# A nanobody interface with a DUF1540 protein

The target is a DUF1540 domain-containing protein from Pseudomonadota. Its binding site combines strands and loops, offering exposed backbone, acidic side chains and small hydrophobic patches.

Target sequence: MPVGTTSSRRIPMKNIVIEMPTVASCLATECAYNVNEDCHARAITVGNSLHAGCDTFFSGSEHTRAVQRTAGVGACKSKECEFNQDLECMADSITVAPHGKAVDCMTYAPR

The binder is a 120-residue nanobody, which starts as: QVQLVESGGGLVQAGGSLRLSCAASGFTVSRYLNAWYRQAPGKQRELVAAILPNGLTYYADFVKGRFTISRGNAKNTVYLQMNSLSVEDTAVYYCATRLRYSGRRYRDYWGQGTQVTVSS

The predicted pose of the binder on its target:
């Protein structure tokens, strides 16, 4: 008779906490990462110094099913924003929305 | 307890105007995003307008300059001025806000809705 029981135990990974500003709301409902005015990308990049656009925006008919997380702000290229320090956003959270022909960080504030 | 109470709905002829009010309690409207949504029978709820803490506003494309969202901070109230109404604007209008409730998580709070009916 075979002897032995194989136990498949998952060892928990050490929790990694990456502190980023949150995307509190995104009003660009056409974005594939948008469900119910939330962004469900893991993180977004905000555009360049002249235009604080969401560089992660992707228009599509199919939306993500991964709705367990709300996106953070991974990088910000908009050096003229008062919240930008060393290409990182120092705001607590941001709102993203359609603005003109683009999808922008609406929390942007010039120095 | 967070509460949102809409008022100002009713029956209006096409081309007419209505002003909706959303009286808020349990939070300060000027510190959070506030929005108006609408839902017509058989349709999905859709965002109409939003006002951000810094005073910037957003309007859905179908608004076409006819509506104005604002807030009265002394009265802790959010408003939607609706002008040039058409039959397609007939819906239940909801006031909503999104508040931080735990760590990095947000929760949506909704009013009970106010009916707007536009007759031709």
């Amino acid at each position: 008779m075979p002897v032995g029981t194989t136990s498949s135990r998952r060892i928990p990974m050490k929790n990694i906490v990456i502190e980023m500003p949150t995307v509190a709301s995104c009003l660009a409902t056409e974005c594939a990462y948008n469900v119910n005015e939330d962004c469900h990308a893991r993180a977004i990049t905000v555009g360049n110094s002249l235009h604080a656009g969401c560089d992660t925006f992707f228009s599509g008919s199919e939306h993500t099913r991964a709705v367990q997380r709300t996106a953070g702000v991974g990088a910000c290229k908009s050096k003229e924003c008062e919240f930008n320090q060393d290409l990182e956003c120092m705001a607590d959270s941001i709102t993203v929305a359609p603005h003109g022909k683009a999808v922008d960080c609406m929390t942007y504030a010039p120095r | 307890q967070v509460q949102l109470v809409e008022s100002g709905g009713g029956l209006v002829q096409a081309g007419g105007s209505l002003r909706l009010s959303c009286a808020a309690s349990g939070f300060t409207v000027s510190r959070y995003l506030n929005a108006w949504y609408r839902q017509a029978p058989g349709k999905q709820r859709e965002l109409v307008a939003a006002i951000l803490p810094n005073g910037l506003t957003y309007y859905a494309d179908f608004v076409k300059g006819r509506f104005t969202i604002s807030r009265g901070n002394a009265k802790n109230t959010v408003y939607l001025q609706m002008n040039s109404l058409s039959v397609e604007d007939t819906a239940v209008y909801y006031c909503a806000t999104r508040l931080r409730y735990s760590g990095r998580r947000y929760r949506d709070y909704w009013g009970q809705g106010t009916q707007v009916t536009v007759s031709s």

Residues are numbered sequentially along each chain, without an antibody numbering scheme. Every structure and every effect on binding here is computed, not measured. Each round alters the baseline, meaning the best design so far, and is compared with it.

## CDR3 beside the acidic loop

What does Asp108Asn do in the binder's CDR3? Predicted binding is stronger, and the substitution enters the baseline. The aspartate has no stable partner on the target, while the asparagine just brushes target Glu37. Binder Arg98 gains contact with target Ser25 but loses a hydrogen bond to the backbone of target Asn36, and binder Arg105 meets target Thr70. Removing a negative charge near Glu37 plausibly eases repulsion.

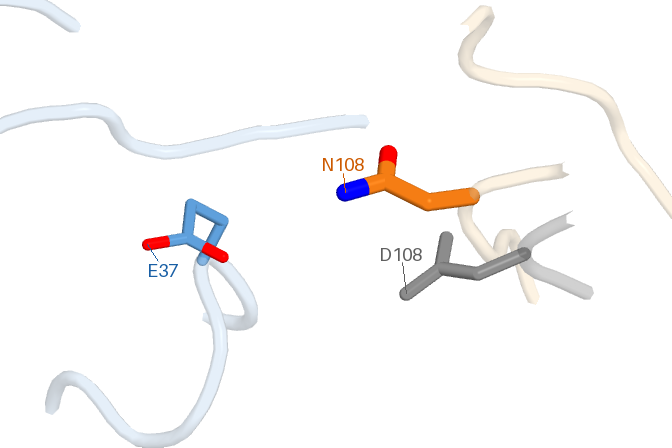
Asp108Asn beside target Glu37, with the old side chain in gray, the new one in orange and the target in blue. The close-ups each come from a single predicted structure, whose polar contacts are dashed; the text counts only contacts that most of the models share.

## CDR2 and the surface around target Met106

How does Leu56Asn fare in CDR2? The modelled interface improves, so this substitution is also kept. Leucine rests against target Met106, whereas asparagine hydrogen-bonds to that residue's backbone. Nearby, binder Asn54 adds bonds to the backbone of target Thr107 and Tyr108. This stretch seems to suit an amide that can pair with its main chain.

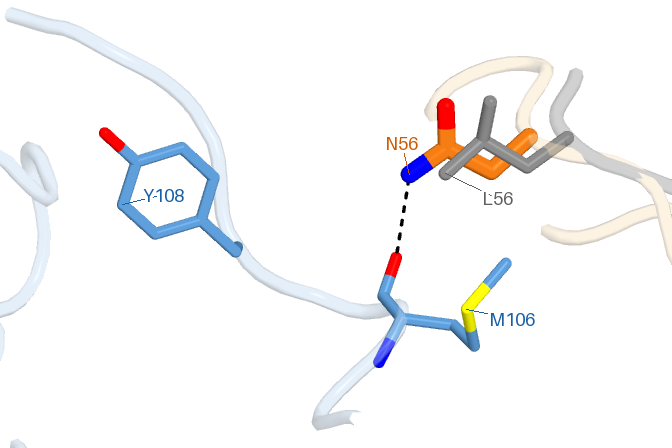
Leu56Asn with target Met106 and Tyr108.

Does removing a hydroxyl with Tyr58Phe matter? Predicted binding stays about the same, and the baseline keeps tyrosine. Either ring lies against target Leu27, Ala97 and Pro98, suggesting that the ring does the work at this CDR2 position. Elsewhere, binder Arg105 regains a contact with target Thr70 that lapsed in the previous round.

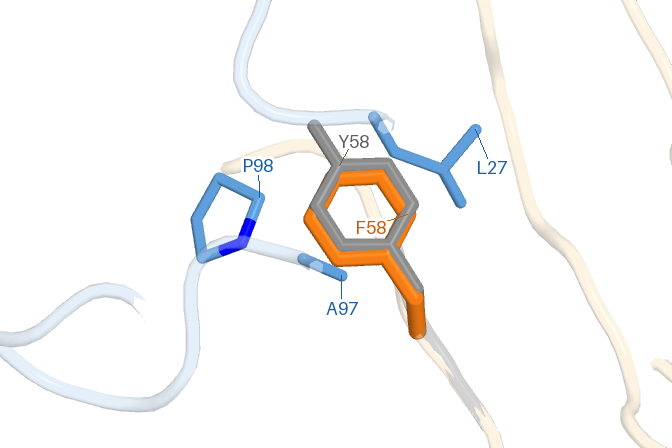
Tyr58Phe with target Leu27, Ala97 and Pro98.

## Where CDR1 and CDR3 meet the target

What happens when Leu33Tyr in CDR1 accompanies Arg98His in CDR3? The modelled interface deteriorates sharply, and both are dropped. In the baseline, binder Leu33 touches target Thr95, while binder Arg98 bonds to the backbone of target Ala24 and Glu37 and forms a salt bridge with target Asp38. The variant cannot be placed reliably, so its contacts are unknown. Histidine, shorter and mostly neutral, probably cannot stand in for arginine, but this round does not separate the two substitutions.

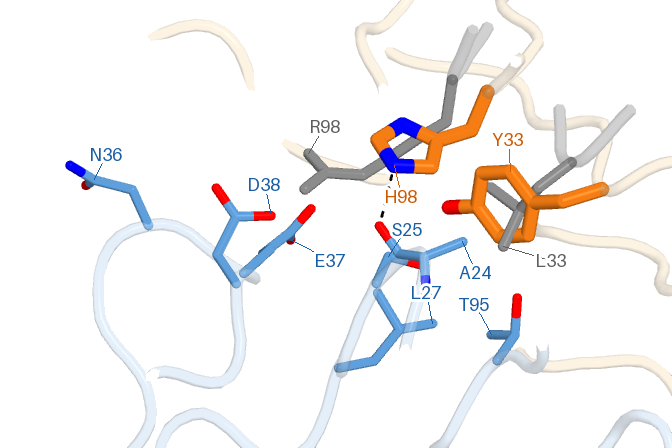
Arg98His and Leu33Tyr with target Ala24, Ser25, Glu37, Asp38 and Thr95.

## CDR2 along target Thr95 and Thr107

What follows from Leu52His in CDR2 together with Leu99Met in CDR3? The pair is expected to enhance affinity, and both join the baseline. Binder Leu52 sits against target Thr95 and Met106. Histidine keeps the Met106 contact and trades Thr95 for target Thr107, to which it hydrogen-bonds. Binder Leu33 also reaches Met106, and binder Arg104 bonds to the backbone of target Thr70. Neither residue at binder position 99 makes a lasting contact, so histidine is the likelier contributor, though it is not tested alone.

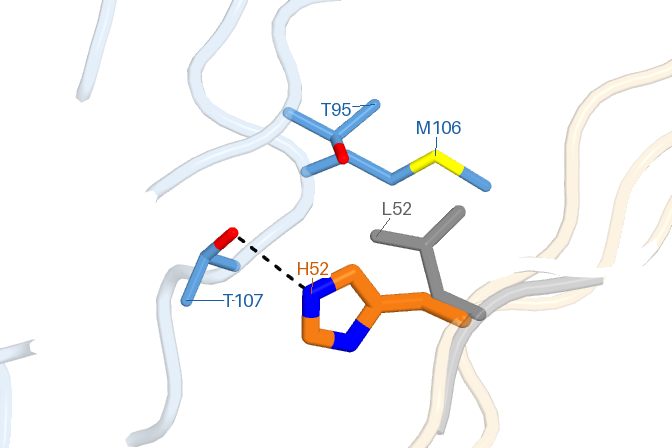
Leu52His with target Thr95, Met106 and Thr107.

How does CDR2 respond to Asn56Ile? Predicted binding is far weaker, and asparagine stays. In this baseline it bonds to the backbone of target Met106 and Tyr108, whereas isoleucine only leans on Met106. Binder His52 shifts its hydrogen bond from target Thr107 to Thr95, and binder Leu33 loses its target contacts. A side chain with no polar group apparently unsettles its neighbours as well.

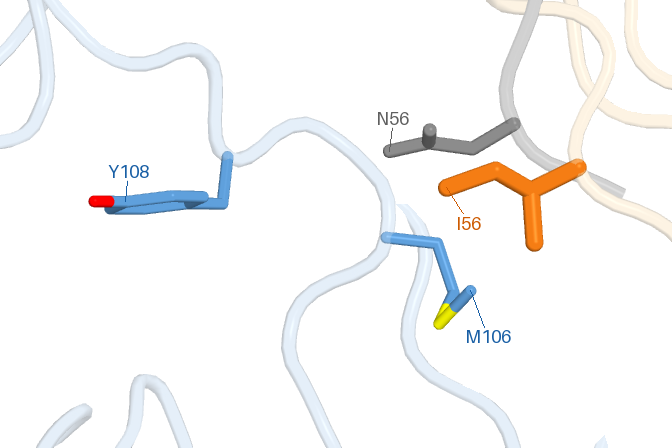
Asn56Ile with target Met106 and Tyr108.

What does Tyr58Phe do now that binder His52 is present? Again the modelled interface is essentially unchanged, and tyrosine remains. Phenylalanine preserves the contacts with target Leu27, Ala97 and Pro98, so the hydroxyl looks dispensable in both settings.

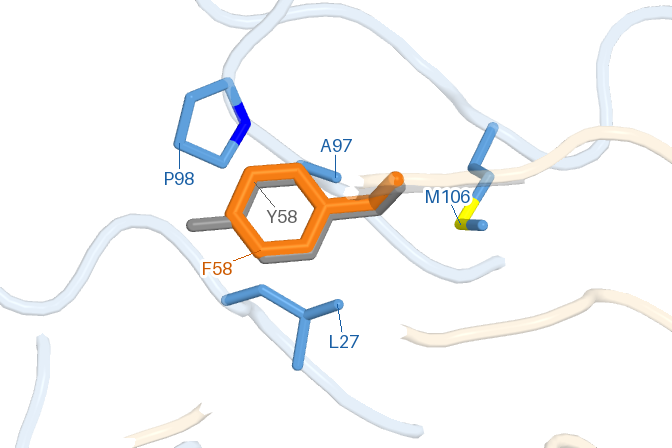
Tyr58Phe with target Leu27, Ala97, Pro98 and Met106.

## CDR1 between target Met106 and Glu37

What comes of putting a charge in CDR1 with Leu33Arg? The substitution is expected to reduce affinity and is not kept. Leucine nestles against target Thr95 and Met106. Arginine instead hydrogen-bonds to target Ser25 and forms a salt bridge with target Glu37, while binder His52 and Asn54 lose their hold on target Thr107. The new interactions, including some gained by other residues, seem not to repay these losses.

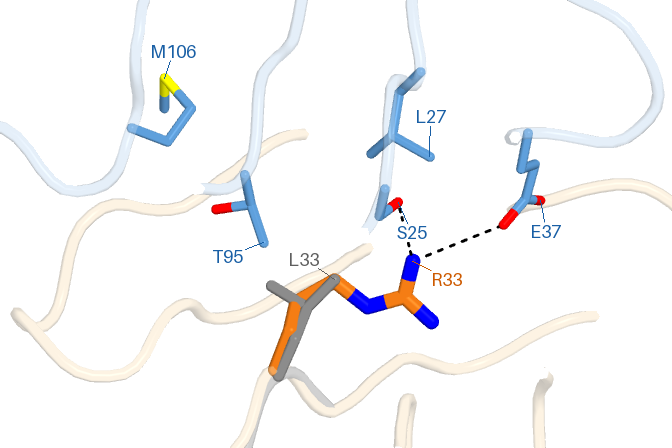
Leu33Arg with target Ser25, Leu27, Glu37, Thr95 and Met106.

## CDR3 at the loop around target Thr70

Does Arg104His in CDR3 make a difference? Predicted binding holds about level, leaving the baseline as it is. Arginine lies against target Thr70 and bonds to its backbone, while histidine settles against target Thr22. The position appears able to exchange one partner for another.

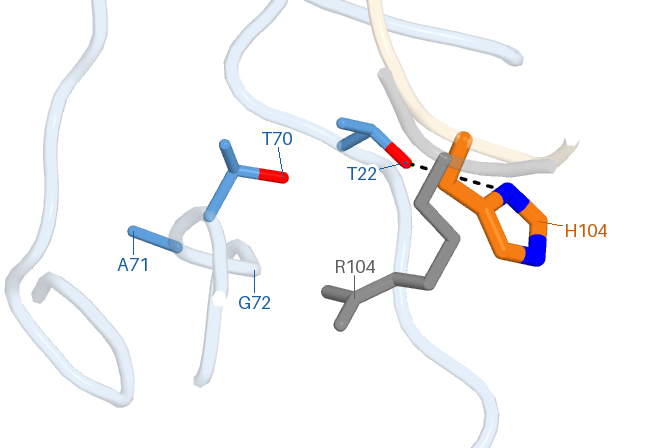
Arg104His with target Thr22, Thr70, Ala71 and Gly72.

And what about Arg105His, next door? Little change in affinity is expected, so arginine stays. It touches target Gln68 and bonds to its backbone, whereas histidine hydrogen-bonds to target Thr70. Neither the length nor the full charge of arginine seems essential here.

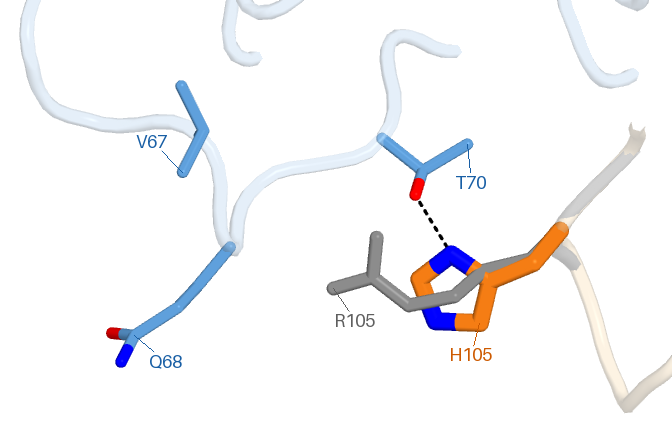
Arg105His with target Val67, Gln68 and Thr70.

## CDR1 and CDR2 over target Thr95

What is the effect of His52Glu in CDR2? The modelled interface deteriorates, and histidine is retained. Like histidine, glutamate contacts target Met106 and hydrogen-bonds to target Thr107. It also bonds to the side chain and backbone of target Thr95, while binder Tyr58 replaces binder Leu33 against Met106. These contacts do not readily explain the result, although partly burying a negative charge may cost more than the added bonds return.

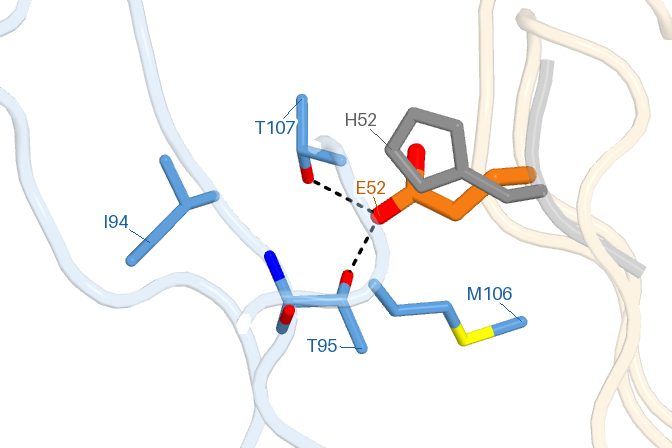
His52Glu with target Ile94, Thr95, Met106 and Thr107.

How does Leu33Tyr behave by itself? Predicted binding is much weaker, so leucine stays. Tyrosine keeps leucine's contact with target Thr95 but not with target Met106, which binder Tyr58 now touches. That is a small visible change for so large an effect, and the bulky ring may simply fit poorly. This substitution could account for the earlier result with Arg98His, leaving that histidine's own effect unknown.

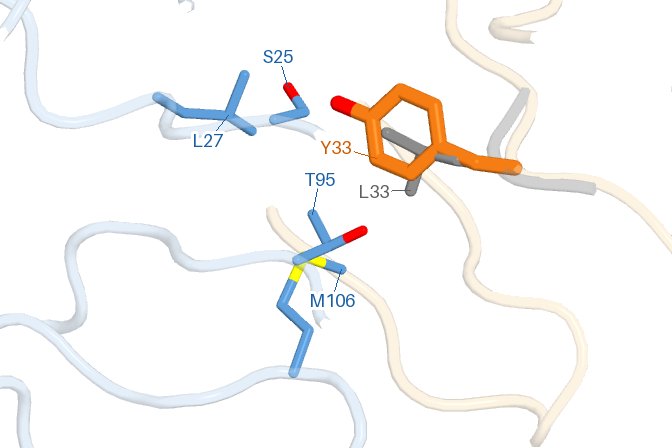
Leu33Tyr with target Ser25, Leu27, Thr95 and Met106.

## The target backbone from Met106 to Tyr108

What happens with a smaller polar residue in CDR2, Asn56Ser? The modelled interface deteriorates greatly, and the baseline stands. Asparagine's bonds to the backbone of target Met106 and Tyr108 vanish, and serine only grazes Met106. Binder His52 lets go of target Thr107, and binder Leu33 of target Met106. Polarity alone seems insufficient without the amide's reach and geometry.

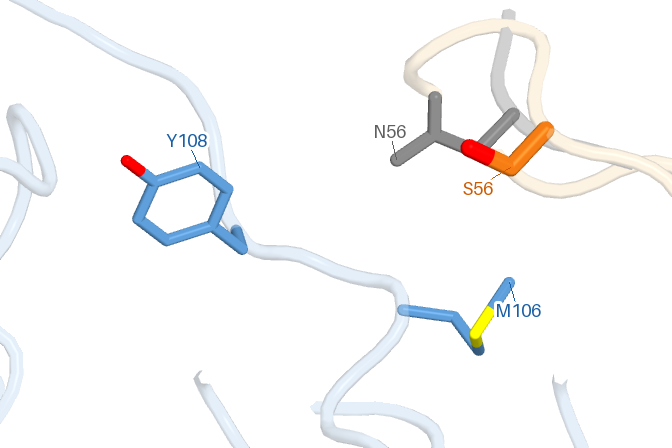
Asn56Ser with target Met106 and Tyr108.

How do Asn56Asp in CDR2 and Asn108Ser in CDR3 fare together? They are expected to reduce affinity severely, and neither is adopted. In the baseline, binder Asn56 bonds to the target backbone, while binder Asn108 only skims target Glu37. No dependable arrangement of the new complex emerges. Aspartate resembles asparagine in shape but cannot donate a side-chain hydrogen bond, a plausible cause, although the serine may contribute.

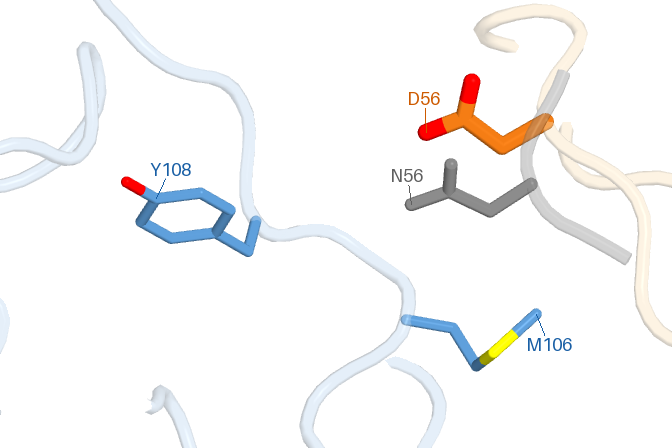
Asn56Asp with target Met106 and Tyr108.

What does Asn56Gly in CDR2 do alongside Arg105Tyr in CDR3? Predicted binding is far weaker, and both are set aside. Glycine loses asparagine's backbone bonds and hardly reaches target Met106, while binder His52 again parts from target Thr107. Tyrosine preserves arginine's interactions with target Gln68 and adds contact with target Arg69. The other position 56 variants cast suspicion on glycine, but its share is not isolated.

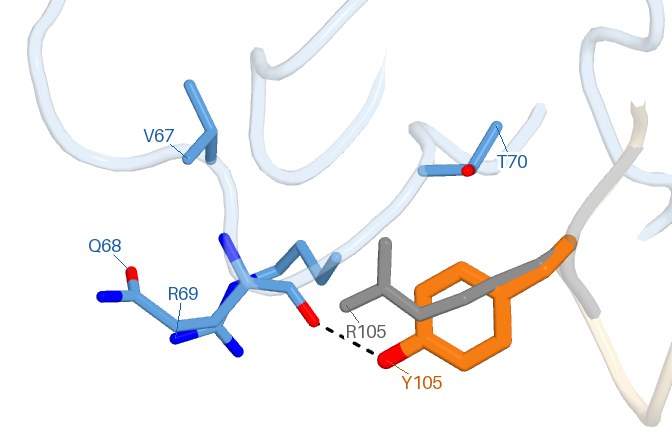
Arg105Tyr with target Val67, Gln68, Arg69 and Thr70.

What if CDR2 becomes more hydrophobic through His52Val and Asn54Leu? The modelled interface deteriorates, so neither is carried forward. Valine touches target Thr95 and Met106 but lacks histidine's bond to target Thr107. Leucine meets target Phe83, giving up asparagine's bonds to the backbone of target Met106, Thr107 and Tyr108. Binder Leu33 and Arg104 also lose interactions. The missing hydrogen bonds probably matter, though either substitution could be responsible.

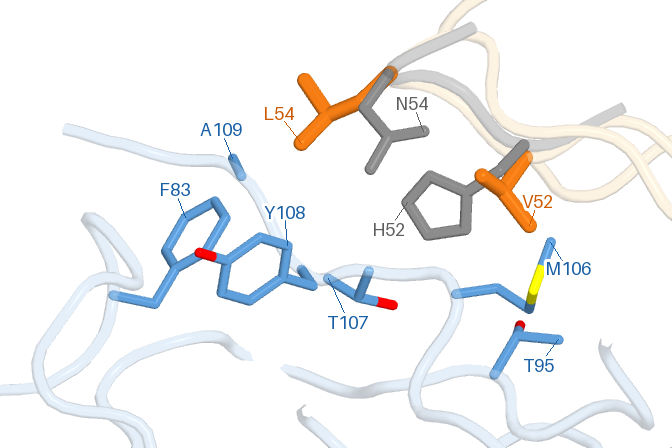
Asn54Leu and His52Val with target Phe83, Thr95, Met106, Thr107 and Tyr108.

## CDR3 between target Thr22 and Thr70

Where does Arg104Asn in CDR3 leave the design? Predicted binding is about the same, and the baseline keeps arginine. Asparagine rests against target Thr22 in place of Thr70, yet still hydrogen-bonds to Thr70 through its own backbone. Together with the histidine variant, this suggests that the position does not need a positive charge.

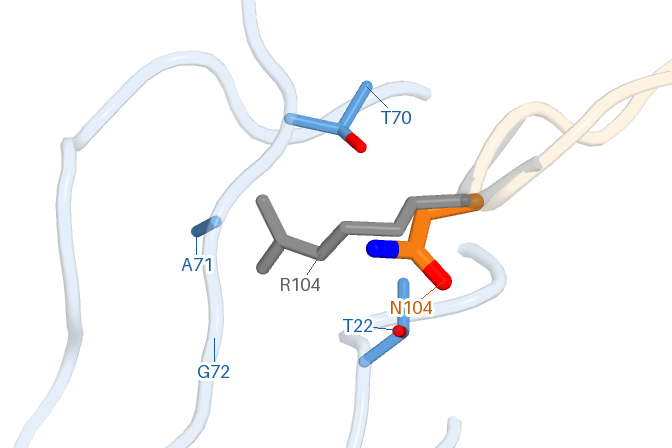
Arg104Asn with target Thr22, Thr70, Ala71 and Gly72.

## The whole interface

The best design of the series carries Leu52His, Leu56Asn, Leu99Met and Asp108Asn. Its predicted binding is far stronger than that of the start, and its interface is modelled with confidence.

Its sequence is: QVQLVESGGGLVQAGGSLRLSCAASGFTVSRYLNAWYRQAPGKQRELVAAIHPNGNTYYADFVKGRFTISRGNAKNTVYLQMNSLSVEDTAVYYCATRMRYSGRRYRNYWGQGTQVTVSS

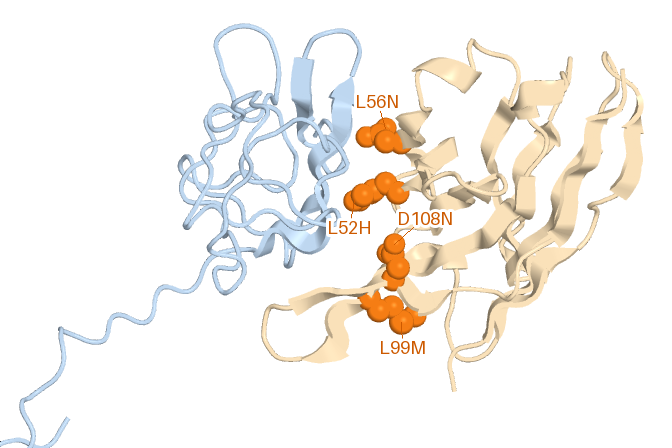
The final complex, with the target in pale blue, the binder in pale orange and the side chains that differ from the start as orange spheres.

The predictions favor a CDR2 that hydrogen-bonds to the target backbone from Met106 to Tyr108. The clearest preference is for asparagine at binder position 56, which outranks leucine, isoleucine and serine in single substitutions. Binder Asn54 bonds to the same stretch, though it is changed only as part of a pair. Beside them, the preferred arrangement has histidine at binder position 52, leucine at 33 against target Thr95 and Met106, and an aromatic ring at 58.

On the acidic side, the favored design pairs binder Arg98 with target Asp38 and binder Arg100 with target Asp92, and has a neutral amide at binder position 108. Binder Tyr37, Leu47 and Tyr106 add further contacts, but neither they nor those arginines are tested individually. Binder positions 104 and 105 tolerate the single substitutions tried.

The predictions argue against tyrosine or arginine at binder position 33, an acid at 52 or 108, and loss of the amide at 56. They do not reward an added salt bridge or hydrogen bond when it comes with a disturbed fit around target Met106.